# Fitting a helical minibinder to a viral helicase domain

A methionine stood out on the target surface, where the second and third helices of a 90-residue minibinder met it from neighboring positions. The target was the C-terminal helicase domain of the Beet necrotic yellow vein virus replicase. Every structure and binding verdict here came from computation, not experiment.

Target sequence: IMNFRNPVRDVKVLNYLFGSRMVPMSSVEKGFSFGDVKEFSSLSNIPDTKIIHYSDETGEHMMPDYVRGVSKTTVRANQGSTYDNVVLPVLPSDLNLINSAELNLVALSRHRNKLTILLDNDGMNIGAVLKGMLEGVPEELERRDYIVGMY

Starting binder: GYSRRNKRELRRLHREMVRLAQQLNDENDKKNAIVAILFASIIIIAVDLDEDEDVSEEEEREIVRIFQNGVKFVEQLVRRQRRREAAAAQ

Predicted starting complex, target first:
């Protein structure tokens, strides 16, 4: 029994984010990556690429009117459609919108080939977060957090 | 899908990650709050995968381990942010 909130796609997103061990063997090949919003202009020029954004404000910030030829849409407007390549910029102003599991399911499952999530990495280290989730926090770092308060 | 015990643990991790995201947001670390909230969303989406026979017991264990580590790592981000704010106040 098929529905548009397919749990297999949710597992695929988790597997691509945290490793290949959870990717269903029968699934269509999919790519998933993180990047920085500074990469937007180079990524938005790829053919068959859809820009999906949580808010109109993010859409207008990333694609002012002079950036033509790239189709964009909100997460809410895209419940039934999929695209070969999806670029999903997320800005700090989107924080209250990404608190919705329903919206995130739609946003994270629109791609057939590649999903690239763009974050504002200034002061943020997405690679370190991913490493921490896959490998765990080093014990020395945990001790230093407690001890640093004493220095 | 997931066993009842592992679903319970994943739901606990979800609540903890949401709490940590709120702490990051309260301390004006909105970029790390976004990361924590996205991972919290992925946790709860994973818990809603009932009847998914493709998830082996080994994969189930690994998913729980990954999210346990994720919560621990985000706790470190909160501690670092508090140290940064304390240093700036001096």
């Amino acid at each position: 029994i098929m529905n548009f909130r397919n749990p297999v796609r949710d597992v695929k997103v988790l597997n691509y984010l945290f490793g290949s061990r959870m990717v269903p063997m029968s699934s269509v090949e999919k790519g998933f990556s993180f990047g920085d919003v500074k990469e937007f202009s180079s990524l938005s020029n790829i053919p068959d690429t859809k820009i999906i954004h949580y808010s109109d404000e993010t859409g207008e910030h990333m694609m002012p009117d002079y950036v033509r030829g790239v189709s964009k849409t909100t997460v809410r407007a895209n419940q039934g459609s999929t695209y070969d390549n999806v670029v999903l910029p997320v800005l700090p102003s989107d924080l209250n919108l990404i608190n919705s599991a329903e919206l995130n399911l739609v946003a994270l499952s629109r791609h057939r080939n590649k999903l690239t999530i763009l974050l504002d990495n200034d002061g943020m280290n997405i690679g370190a977060v991913l490493k921490g989730m896959l490998e765990g926090v080093p014990e020395e770092l945990e001790r230093r957090d407690y001890i640093v308060g004493m220095y | 899908g997931y066993s009842r015990r592992n679903k319970r643990e994943l739901r606990r991790l979800h609540r903890e990650m949401v709490r940590l995201a709120q702490q990051l947001n309260d301390e004006n670390d909105k970029k790390n709050a976004i990361v924590a909230i996205l991972f919290a969303s992925i946790i709860i989406i994973a818990v809603d995968l009932d009847e998914d026979e493709d998830v082996s017991e080994e994969e189930e264990r690994e998913i729980v381990r990954i999210f346990q580590n994720g919560v621990k790592f985000v706790e470190q981000l909160v501690r670092r942010q508090r140290r940064r704010e304390a240093a700036a106040a001096q």

In the starting model, binder helix 2 lay across target Pro92, Leu95 and Ile98, while helix 3 covered that methionine, Met133, and nearby Val137. Each candidate was made from the best design so far, called the baseline, and compared with it.

## The two contact helices

The first replacement, Ile44→Tyr, changed a helix 2 residue that only grazed target Ala101. The modelled interface was about as good as before, and the baseline stayed. Tyrosine rested against Ala101, but the pose shifted and binder Val35 left target Ile126, so gains and losses may have cancelled.

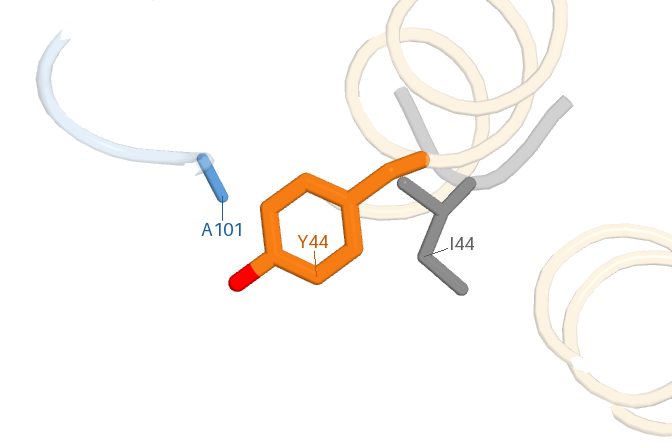
Ile44→Tyr beside target Ala101, with the old side chain in gray, the new one in orange and target residues in blue. Here and below, any dashes link polar atoms that lie close in one sampled model; the text counts only contacts that most of the models share.

Phe73→Leu and Gln76→Met came together on helix 3. The phenylalanine had touched target Ala128, Val129, Gly132 and Val137, and the glutamine Val137 and Glu142. This candidate was level by the score and was not kept. Leu73 met target Gly132, Met133, Val137 and Ile147, while Met76 retained Glu142, suggesting that this surface accepted other nonpolar shapes.

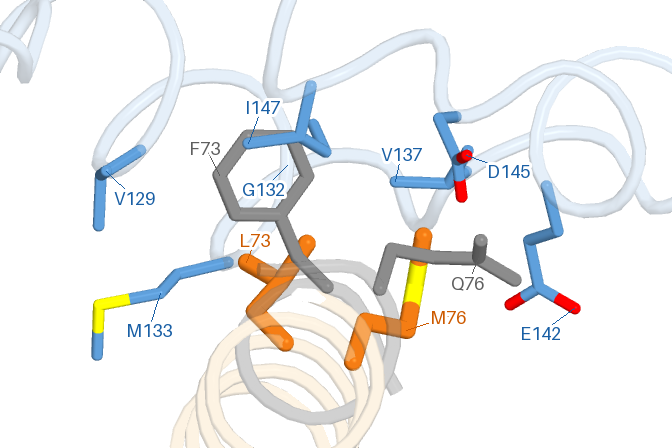
Phe73→Leu and Gln76→Met near target Met133, Val137 and Glu142.

Next, Ile34→Phe was paired with Arg83→Lys. Ile34 had nestled among target Val90, Pro92, Leu95 and Ile98, whereas Arg83 only brushed Asp145 and Val148. The result was a far poorer predicted binder and was dropped. It could not be placed reliably, so its contacts offered no explanation. A rigid ring may have been too large for the isoleucine's pocket, although neither replacement was tested alone.

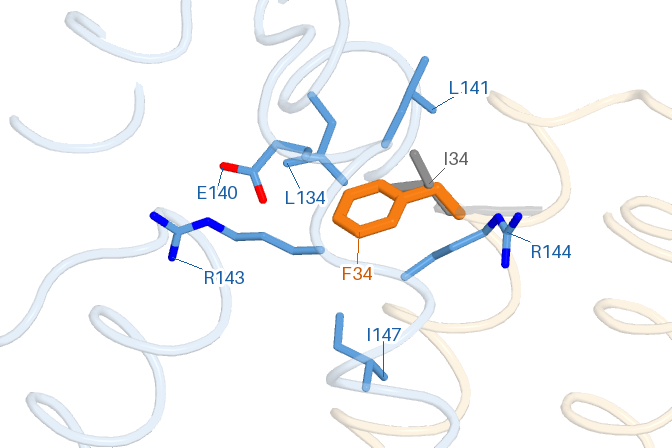
Ile34→Phe, with the old binder laid onto the new pose, near target Leu134, Leu141 and Arg144.

## Helix 2 and the surface around target Val129

Asn32→Asp put a negative charge on a helix 2 residue that had lightly touched target Met124. The modelled interface improved greatly, and this became the baseline. Asp32 lay against target Val129, and the binder shifted so that helix 1 reached target Leu95, Asn96 and Asn99. No salt bridge to the aspartate appeared, so the benefit may have come from reseating the binder as a whole.

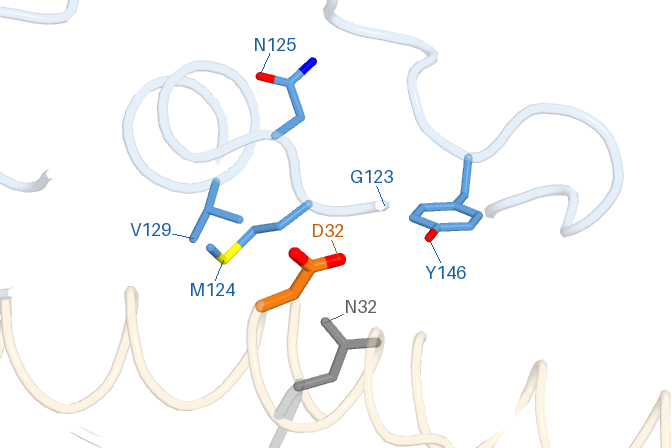
Asn32→Asp among target Met124, Asn125 and Val129.

Val35→Trp and Ile42→Phe enlarged two side chains on the same helix. Val35 had sat among target Phe34, Leu119, Ile126, Val129 and Leu130, and Ile42 against Pro7, Phe32 and Leu108. The pair was computed to be strongly unfavorable and was discarded. Both rings found hydrophobic partners, including target Leu14 for Trp35 and Phe18 for Phe42. However, the pose moved and binder Ala36 lost target Met133, suggesting that the added bulk disturbed the fit.

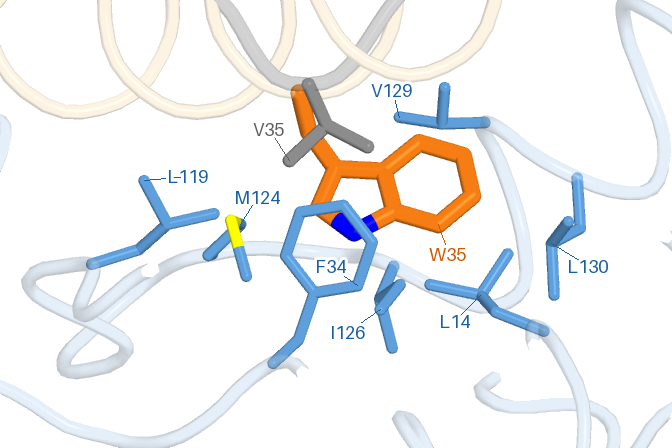
Val35→Trp surrounded by target Leu14, Leu119, Ile126 and Leu130.

Another candidate combined Tyr2→Phe, in the opening loop, with Asn28→Gln on helix 2. Tyr2 had skimmed target Val8, and Asn28 had contacted Gly123. Predicted binding hardly changed, so the baseline stood. Phe2 had no lasting partner, while Gln28 hydrogen-bonded to target Asn121, a gain perhaps offset by lost packing around target Pro92.

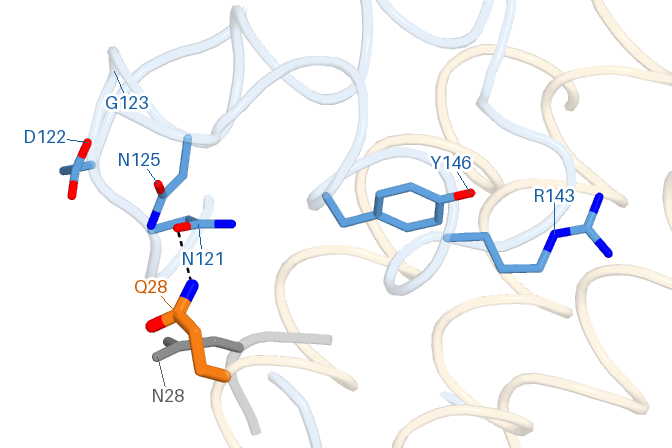
Asn28→Gln near target Asn121, Asp122 and Gly123.

Asp32→Leu and Ile45→Met followed, changing residues that had touched target Val129 and the Leu105/Leu108 pair, respectively. This candidate was inferior by the score and was set aside. Both positions kept their partners, with Leu32 adding target Met124 and Ile147, and Met45 adding Met22. Removing the aspartate may have undone its useful seating, since helix 1 lost contacts, but Met45 could also have been responsible.

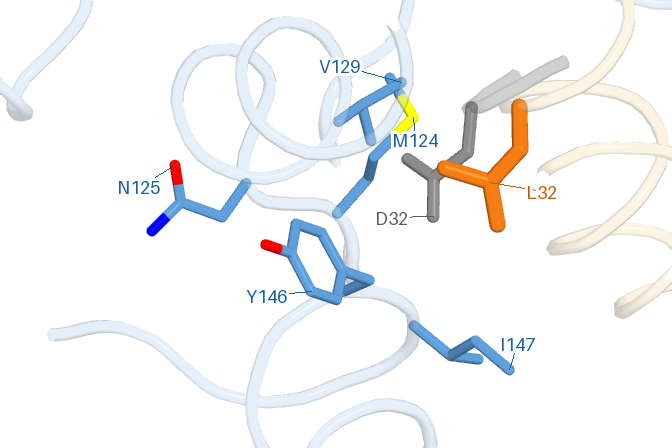
Asp32→Leu beside target Met124, Val129 and Ile147.

Val35→Leu added a single carbon within the pocket formed by target Phe34, Leu119, Ile126, Val129 and Leu130. The modelled interface deteriorated, and valine stayed. Leucine touched the same residues, but binder Ala36 lost target Met133 and binder Gln22 lost its hydrogen bond to target Asn96. The tryptophan candidate had shared both losses, which suggested a pocket with little room beyond valine.

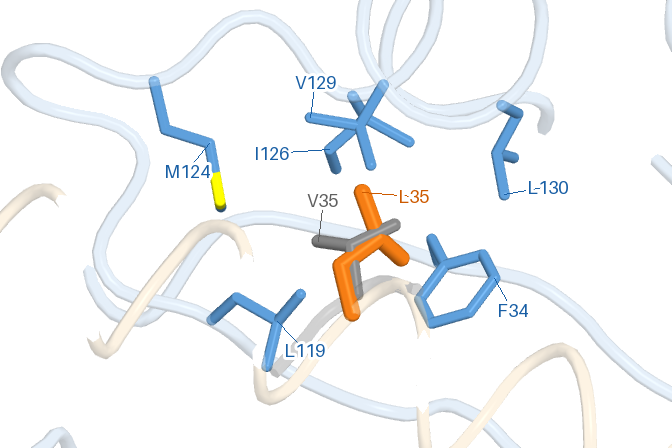
Val35→Leu among target Phe34, Leu119, Ile126, Val129 and Leu130.

## Charged residues along the rim

Arg83→Asn removed a helix 3 side chain that had formed a salt bridge with target Glu140 and a hydrogen bond to the Leu141 backbone. The replacement was computed to be roughly neutral and was not adopted. Asn83 made no persistent contact. Exposed ion pairs compete with water, which may explain why this one was dispensable.

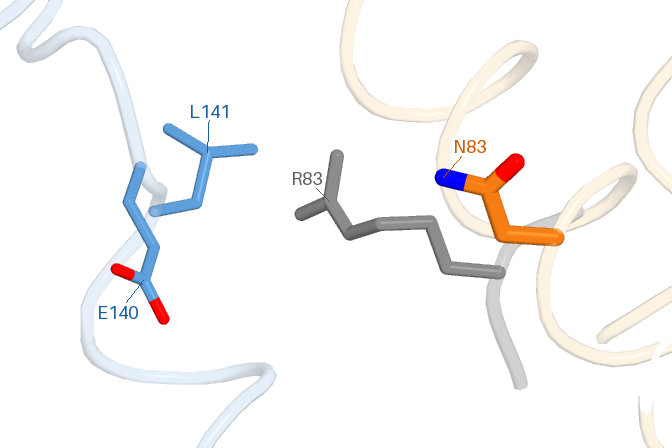
Arg83→Asn near target Glu140 and Leu141.

Lys72→Arg kept the positive charge at a helix 3 position resting on target Val137. It gave a better predicted binder and became the baseline. The arginine itself scarcely reached Val137, so local contacts did not explain the gain. Elsewhere, binder Lys31 gained a hydrogen bond to the target Asp122 backbone, and binder Leu38 met target Ile117.

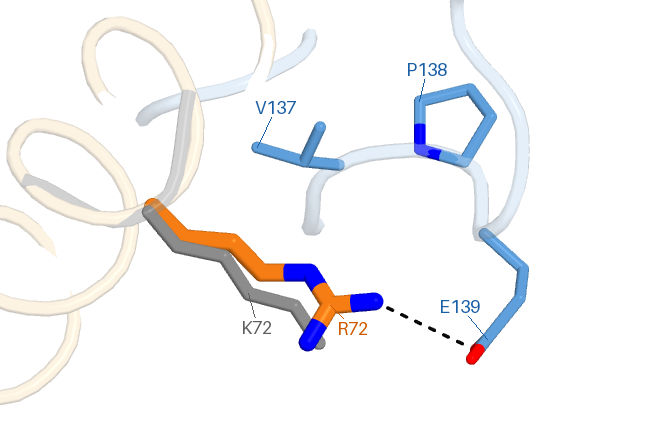
Lys72→Arg beside target Val137, Pro138 and Glu139.

Glu27→Lys reversed the charge of a helix 2 residue lying against target Pro92. The change was computed to be unfavorable, and glutamate was retained. Lys27 still touched Pro92, but binder Lys31 gave up target Leu119 and Met124 while forming a salt bridge with Asp120. A new positive charge one turn away may have displaced that lysine.

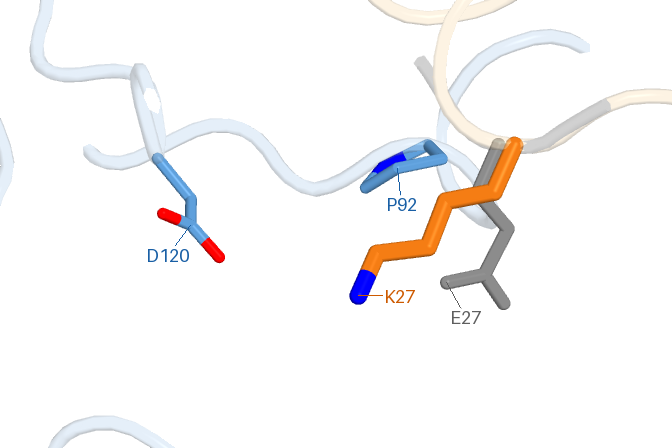
Glu27→Lys near target Pro92 and Asp120.

## The patches at target Phe32 and Val137

Ile42→Arg was combined with the reversion Arg72→Lys. Ile42 had contacted target Phe4, Phe32 and Leu108, while Arg72 had grazed Val137. This candidate was superior by the score, and both replacements were carried forward. Arg42 lay against target Phe32, and Lys72 settled back on Val137.

Because the candidate differed from the earlier Asp32 baseline only at position 42, the gain over that design belonged to Arg42. Arginine can lie along an aromatic ring while keeping its charge solvated, a plausible reason that the contacts alone did not establish.

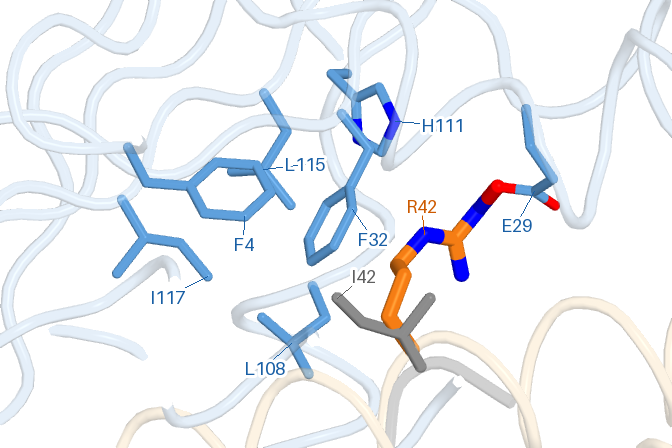
Ile42→Arg near target Phe4, Glu29, Phe32 and Leu108.

Glu62→Phe changed a helix 3 residue with no stable target partner. The score was essentially unmoved, as was the baseline. The ring reached target Gly136, Val137 and Pro138, but binder Phe39 slipped off target Phe32 and Phe34, apparently trading central packing for contact at the edge.

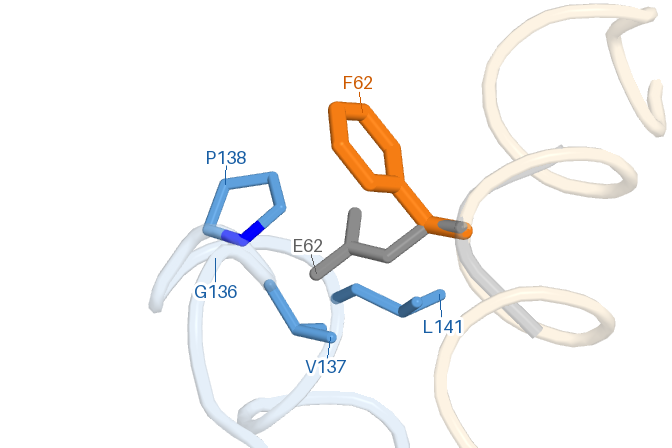
Glu62→Phe, with the old binder laid onto the new pose, near target Gly136, Val137 and Pro138.

Phe73→Leu was tested alone, replacing a ring that had touched target Val129, Val137 and Leu141. It was a comparable predicted binder and was not kept. Leucine held Val129 and Val137 and exchanged Leu141 for target Met150, again suggesting that this position did not require an aromatic ring.

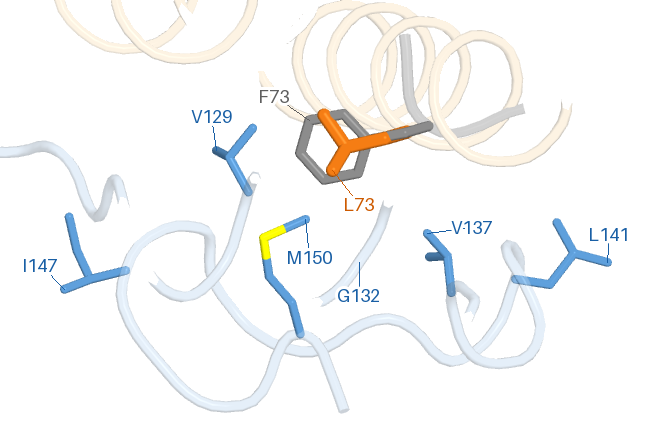
Phe73→Leu among target Val129, Val137, Leu141 and Met150.

## The whole interface

The best design carried Asn32→Asp and Ile42→Arg. It was a far better predicted binder than the start, with a confidently modelled interface.

Final binder: GYSRRNKRELRRLHREMVRLAQQLNDENDKKDAIVAILFASRIIIAVDLDEDEDVSEEEEREIVRIFQNGVKFVEQLVRRQRRREAAAAQ

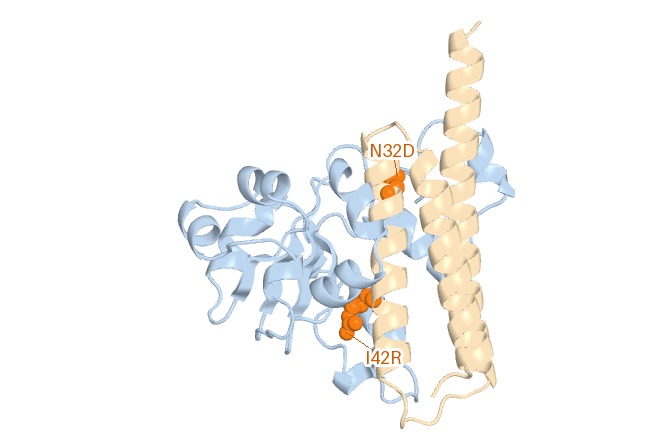
The final complex, with the target in pale blue, the binder in pale orange and the side chains from Asn32→Asp and Ile42→Arg as orange spheres.

The predictions favored a nonpolar core on binder helix 2, with Ile34 against target Pro92 and Ile98, a compact Val35 beside target Ile126, and Leu38 and Phe39 on target Phe34. Binder Lys31 and Ser41 added hydrogen bonds. On helix 3, Ile66 and Asn69 covered target Met133, and position 73 accepted phenylalanine or leucine. Several of these roles rested on modelled contacts alone.

Around that core, the predictions favored aspartate at binder position 32, arginine at 42 and glutamate over lysine at 27, while extra packing at 44 or 62 brought no clear benefit. They argued against enlarging Val35 and, less certainly, against an aromatic ring at 34.